Designing a minibinder against ENY2

The target is transcription and mRNA export factor ENY2, from unclassified Amoebophrya.

Target sequence: MSDPAGKQMPTLSKALEQTGESKRLRDYIAERLVQSGWRDDLKSYAVEYIKTKGAEKISVEDIVAEIAPRGRATVPDSLKADVLQKVRDFAKAQGLH

Starting binder: DEEEELELEEEAFARRALRLAGGAKNPSMIVYILIAIVVTIIIRRIVRRLLKGEFEEEEEEEQ

The two are predicted to dock like this:
Amino acid sequence: MSDPAGKQMPTLSKALEQTGESKRLRDYIAERLVQSGWRDDLKSYAVEYIKTKGAEKISVEDIVAEIAPRGRATVPDSLKADVLQKVRDFAKAQGLH
Amino acid sequence: DEEEELELEEEAFARRALRLAGGAKNPSMIVYILIAIVVTIIIRRIVRRLLKGEFEEEEEEEQ
Repeated sequence: MSDPAGKQMPTLSKALEQTGESKRLRDYIAERLVQSGWRDDLKSYAVEYIKTKGAEKISVEDIVAEIAPRGRATVPDSLKADVLQKVRDFAKAQGLH
Repeated sequence: DEEEELELEEEAFARRALRLAGGAKNPSMIVYILIAIVVTIIIRRIVRRLLKGEFEEEEEEEQ
């Protein structure tokens, strides 16, 4: 028995998950971020922040909150473009626009 | 193996986040979501390792 009323074509995001492409893309993104030096740069920034505040006085959540905006802002544009191309190609292959 | 369990939970988080935010059909929005998921996971791992390793590993083995 299929879903009661939700029998429809998968969305792009669901198709990405069902085919394993989402995992492949996430792995690709992670590899590219590490290779570009992005992870090392954020690690250095985090170390500096912890030293400034004192490790015994801050929590994981405090540090994450400080680092996350910088991490999101420094993702290379070339990586975003490459991933966009892969997602567009996947959508076209799946018959989604 | 504690790191393996964290990876499994991070994967489940990523799948749930993509599904919850992924009613979008726009490839650009999906790209931002995928990147945000990966960024969050990597940052949390960096921080957990720094705080944990700073007390146990960095005391003697850090280079």

All structures and binding effects described here are computed predictions, not measurements.

Round 1 makes L18M, A24V, K25S and V47A. In summary, the prediction is an improvement. In the binder's loop between its helices, V24 gains backbone hydrogen bonds with target S13, and S25 bonds to the backbone of target L12. In the first helix, M18 keeps leucine's contact with target S13, while in the second, the smaller A47 retains target V60 and I63 but leaves V64. A better anchored loop may explain the gain, though no change is isolated. All four carry forward into the running best.

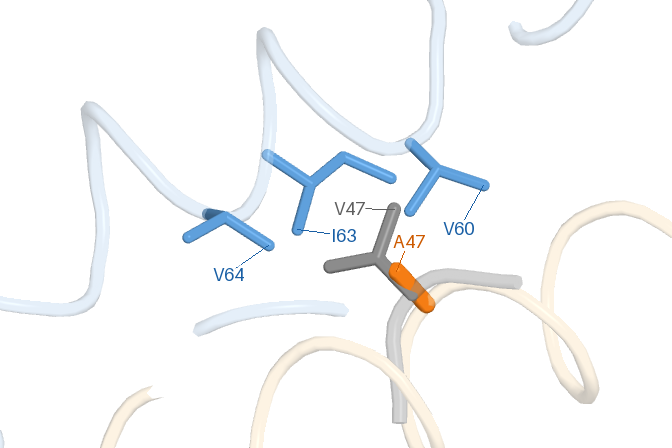
V47A beside target V60, I63 and V64, with the old side chain gray, the new one orange and target residues blue. Only one of the repeated predictions is pictured each time, with dashes for its possible hydrogen bonds; some don't hold up in repeat predictions, and the text doesn't count them.

Round 2 makes A36S, V39P, I43L and R44L in the second helix. As long as these are included, the binder is expected to underperform the running best. Binder position 39 keeps target W38 but loses G71, and position 44 gives up target V60 and a salt bridge to E61. Binder S36 and L43 contact much what their predecessors did. Proline lacks the amide hydrogen a helix needs, making it a plausible culprit. The set is dropped.

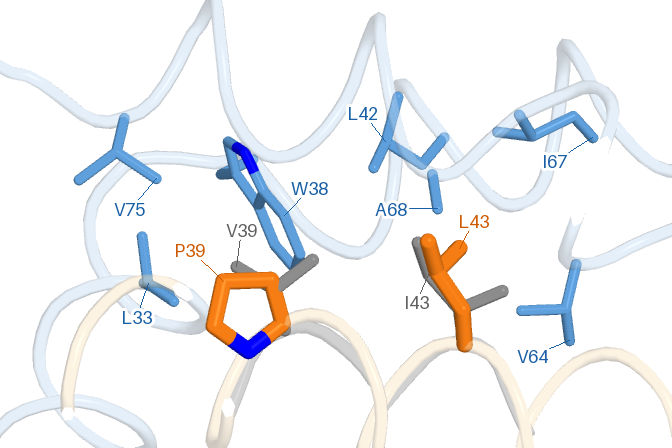
I43L and V39P near target W38, L42, V64, I67 and A68.

Round 3 makes I30V, early in the second helix. With it in place, the modelled target is engaged about as well as by the running best. Isoleucine reaches target L12, S13, L16 and V87, whereas the shorter valine reaches only L12. The extra reach seems dispensable, but the change is not kept.

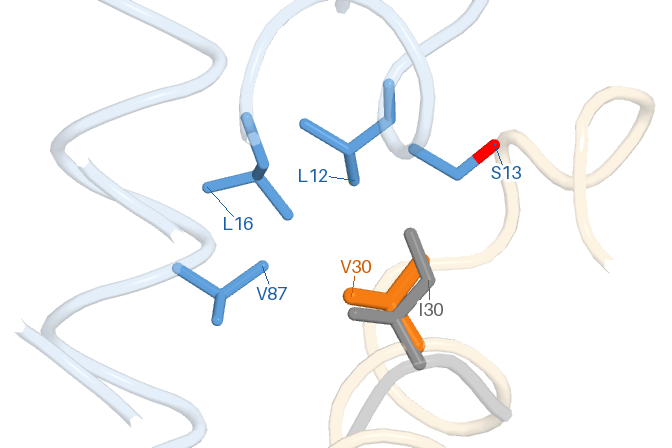
I30V among target L12, S13, L16 and V87.

Round 4 makes V24P in the loop and P27E, A47K and R48Y in the second helix. Predicted binding, given these changes, drops. Binder P24 loses the backbone bonds to target S13, Y48 loses target V60, and K47 brings a charge against hydrophobic target V60, I63 and V64. These costs may outweigh the new salt bridge from binder E27 to target R88. None carries forward.

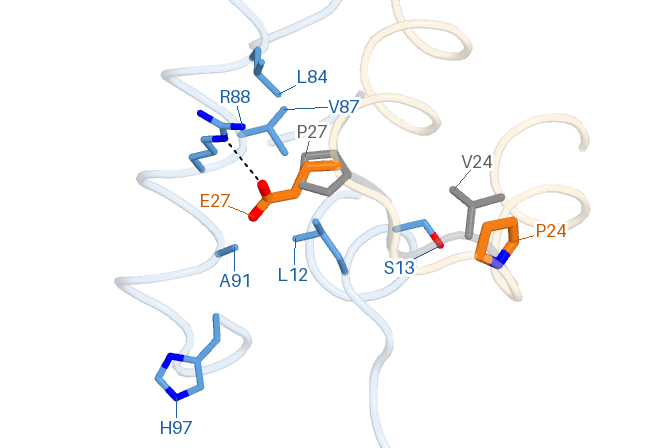
P27E and V24P near target L12, S13, V87 and R88.

Round 5 makes A14L in the first helix, L34N and L50T in the second, and F55W in the tail. So edited, the binder is predicted to bind about as strongly as the running best. Binder L14 stays against target R26, and N34 trades contact with target L25 for a hydrogen bond to R26. Binder T50 loses target I50, while W55 finds target K43. Gains and losses may cancel, and the running best stands.

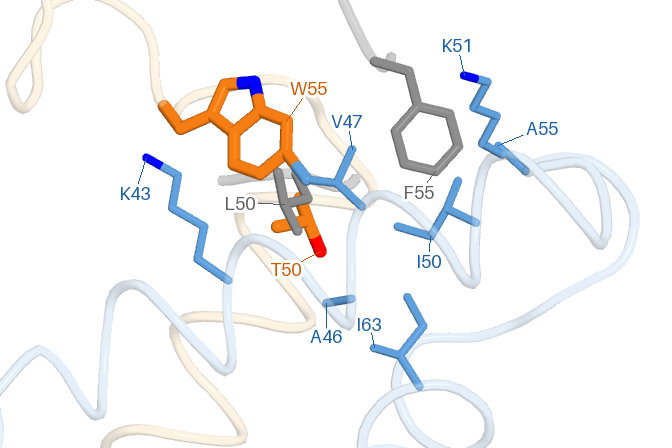
L50T and F55W near target K43, A46, V47 and I50.

Round 6 makes A21S at the end of the first helix and A36M, V39I and R44Y in the second. Where these are made, computed affinity is roughly preserved. Binder S21 loses a backbone hydrogen bond to target S13, while the larger M36 and I39 settle against target R72. Binder Y44 keeps target V60 and V64 without the E61 salt bridge, which therefore appears not to be essential. The set is not adopted.

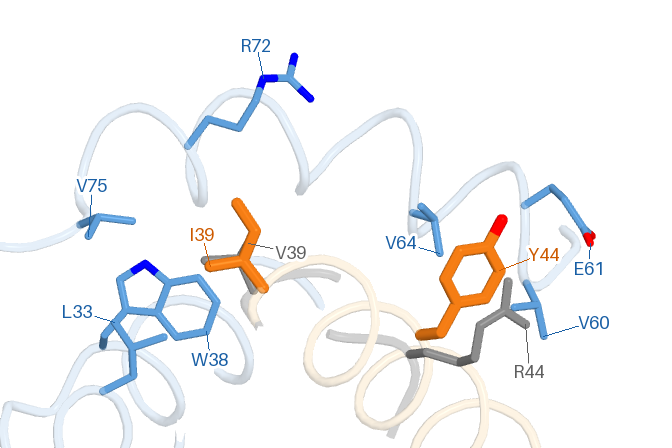
V39I and R44Y near target W38, V60, E61, V64 and R72.

Round 7 makes V38A, V39K and L51M in the second helix and F55Y in the tail. The predicted result is neutral. Binder A38 keeps target I29 but loses R26 and A30, and K39 still meets target W38, presumably through its hydrocarbon stem. Binder M51 holds target V60 and I63, exchanging A55 and S59 for I58, while Y55 only grazes the target. The contacts do not explain why the losses cost so little. Nothing is kept.

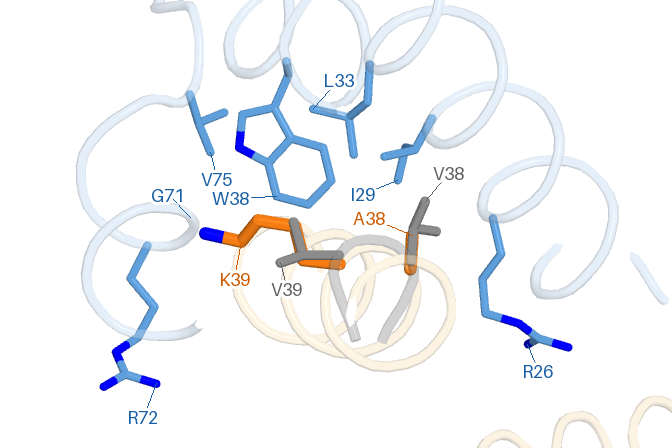
V39K and V38A near target R26, I29, W38 and G71.

Round 8 makes R15V in the first helix. As long as it is included, the binder should, by prediction, track the running best closely. The salt bridge to target E17 disappears and valine finds no lasting partner, which suggests that this pairing contributes little. Arginine stays.

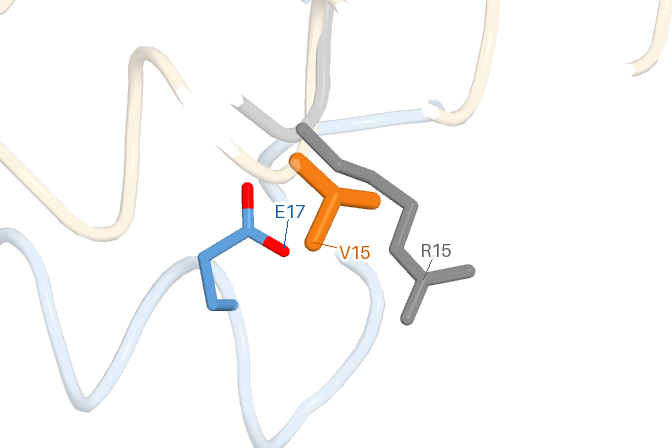
R15V near target E17.

Round 9 makes A21K in the first helix, I35F and V39T in the second, and E62Q in the tail. With these in place, predicted engagement of the target matches the running best. Binder F35 adds target L79 and V83 to isoleucine's I29, V75 and K80, and T39 keeps target W38. Binder K21 loses the bond to target S13, and position 62 remains free. The aromatic ring's wider reach brings no net gain in this company, and the set is left behind.

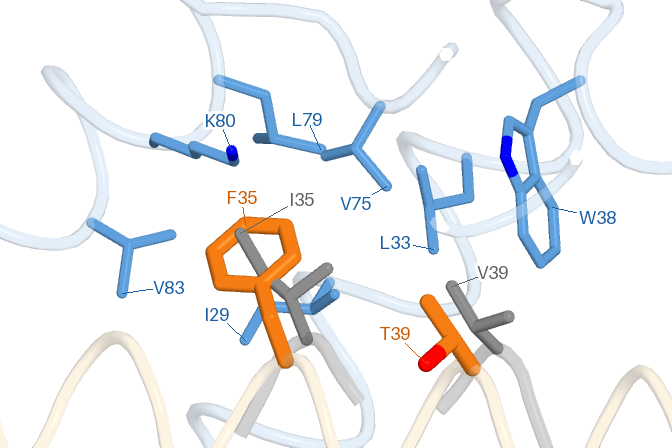
I35F and V39T near target I29, W38, V75, L79, K80 and V83.

Round 10 makes F55Y and E62Q, both in the tail. Computed binding, given this pair, stays about level. Neither position holds a steady contact before or after, so the added hydroxyl and lost charge probably have nothing to act on. The running best is unchanged.

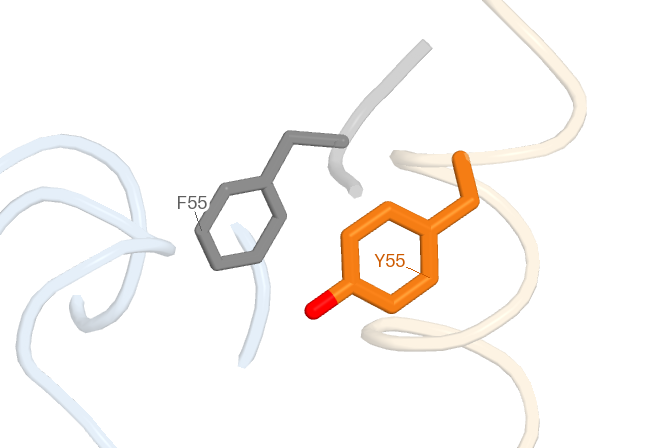
F55Y, with the old binder laid onto the new pose and no target residue near enough to draw.

Round 11 makes I43Q, midway along the second helix. With this change, the binder is predicted to bind more strongly. Glutamine keeps isoleucine's contacts with target V64, I67 and A68 but loses L42. Elsewhere, binder E11 gains target K23 and binder V39 loses target G71. The gain belongs to this change, although the contacts do not explain it; perhaps the site suits a flexible stem with a polar tip. The change joins the running best.

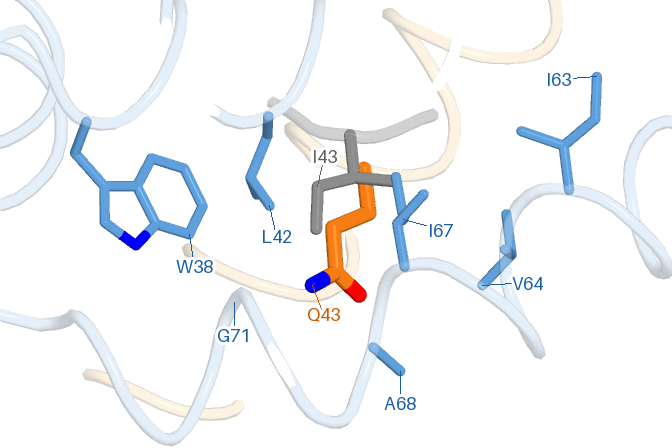
I43Q among target L42, V64, I67 and A68.

Round 12 makes E11R and A14M in the first helix and L34F and R44F in the second. Where these are made, modelled affinity slips. Binder R11 loses target K23 and the salt bridge to R26, both positive like itself, and M14 only brushes target R26. Binder F34 adds target L16 and S22, while F44 swaps the bridge to target E61 for contact with V60 and V64. The charge reversal is a likely cost, though it is not isolated. The set is discarded.

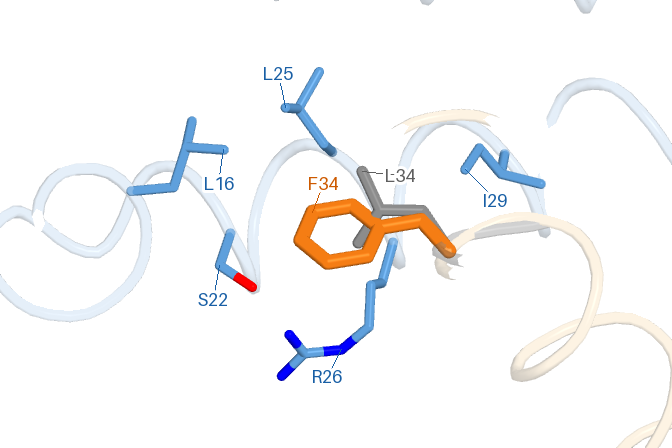
L34F among target L16, S22, L25, R26 and I29.

Round 13 makes E11D in the first helix and A47R in the second. In summary, the prediction is a setback. The shorter binder D11 keeps the salt bridge to target R26 but loses K23. Binder R47 puts a long, charged side chain against target V60 and I63, and nearby binder L50 and L51 lose target K43 and S59, respectively. Crowding at 47 would fit the earlier lysine result, but either change could contribute. Neither is retained.

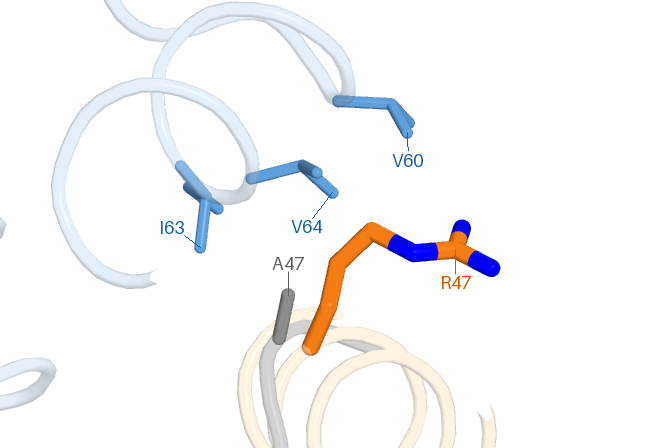
A47R beside target V60, I63 and V64.

Round 14 makes G22A in the loop and I35S in the second helix. As long as both are included, the binder is expected to outbind the running best. Binder A22 keeps the backbone bond to target T11 and adds contact with K14. Binder S35 gives up target V75 and K80 and scarcely reaches I29, while binder V31 shifts from target V87 to K80. Alanine may steady the loop, or serine may let the helix settle differently. Both carry forward.

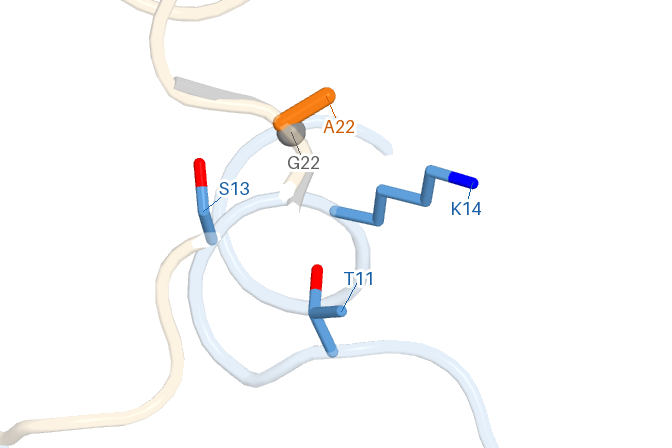
G22A beside target T11, S13 and K14.

Round 15 makes E11K and A21G in the first helix and I46T and A47Y in the second. With these in place, the target is predicted to be engaged far worse than by the running best. Binder K11 loses target K23 and R26, G21 loses target S13, and T46 leaves target R39, L42 and K43. Binder Y47 lies against target R26, I29 and A30, far from alanine's partners V60 and I63. The binder has evidently been repositioned, perhaps because charge reversal and added bulk together disfavor the old pose. All four are dropped.

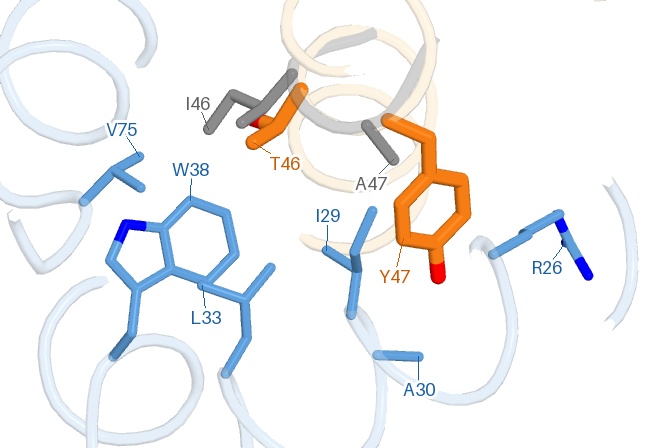
A47Y and I46T near target R26, I29, A30, L33 and W38, with the old binder laid onto the new pose.

Round 16 makes I30L in the second helix. Predicted binding, given this change, holds about steady. Leucine retains target L12, S13 and L16 and loses V87. Together with the valine result, this suggests a site tolerant of different aliphatic shapes. Isoleucine stays.

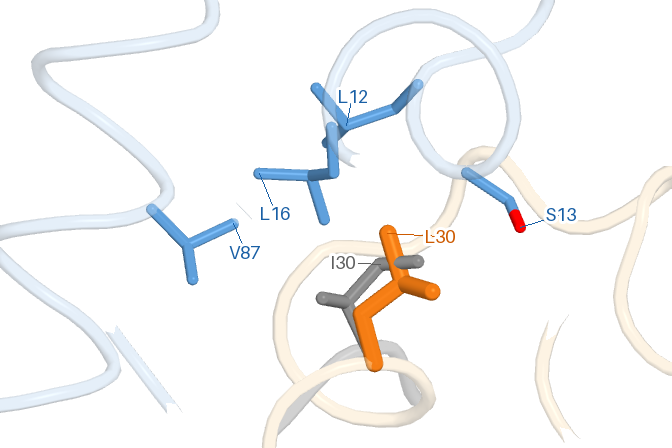
I30L among target L12, S13, L16 and V87.

Round 17 makes R15E in the first helix and E56P in the tail. So edited, the binder is expected to bind about as strongly as the running best. Binder R15 by now only skims target E17, glutamate makes no lasting contact, and position 56 is free with either residue. Both sites seem peripheral, and neither change is kept.

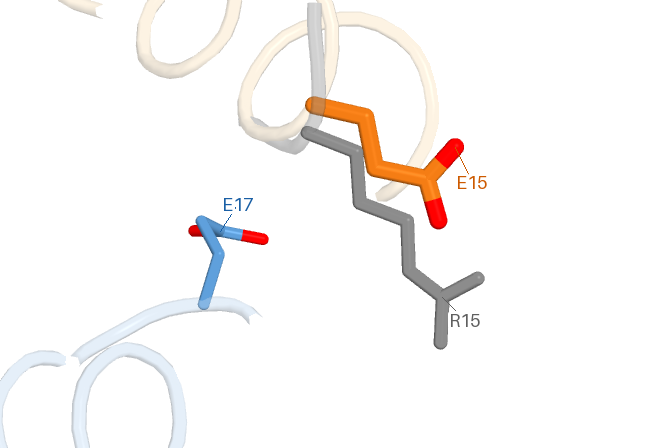
R15E near target E17.

The overall best is the design from round 14, carrying L18M, G22A, A24V, K25S, I35S, I43Q and V47A. It is predicted to bind far better than the start, with a confidently modelled interface.

Final binder: DEEEELELEEEAFARRAMRLAAGVSNPSMIVYILSAIVVTIIQRRIARRLLKGEFEEEEEEEQ

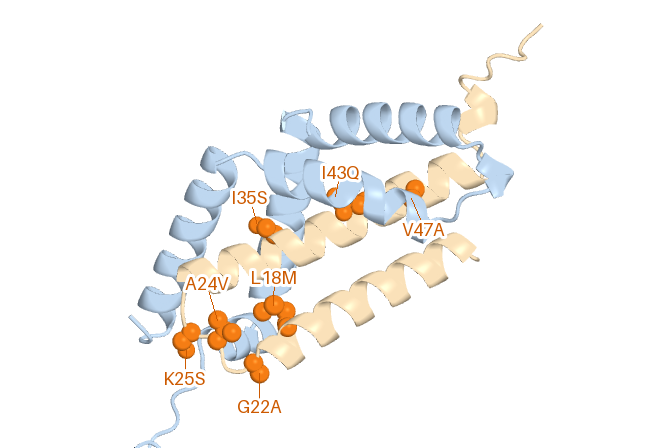
The whole final complex, with the target pale blue, the binder pale orange and side chains that differ from the start as orange spheres.

Against this target, the predictions favor a long, largely hydrophobic helix supported by a hydrogen-bonded loop. Binder positions 30 and 31 carry aliphatic side chains against target L12, L16, V83 and L84. Binder L34, V38, I42 and I46 follow the surface from target L25 to K43, and L50 and L51 cover target I50, V60 and I63. Several of these tolerate substitution, and V31 and I42 are untested. More hydrophobic bulk is not always preferred: glutamine is favored over isoleucine at binder 43, and the best design has serine at 35 and alanine at 47.

In the loop, the predictions favor binder A22, V24 and S25, which bond to target T11, S13 and L12, respectively. In the first helix, they favor glutamate at 11, facing target K23 and R26. Binder position 15 and the tested tail positions appear to matter little. The features to avoid, each seen only alongside other changes, are a positive charge at binder 11, proline at 24 or 39, and long charged or aromatic side chains at 47.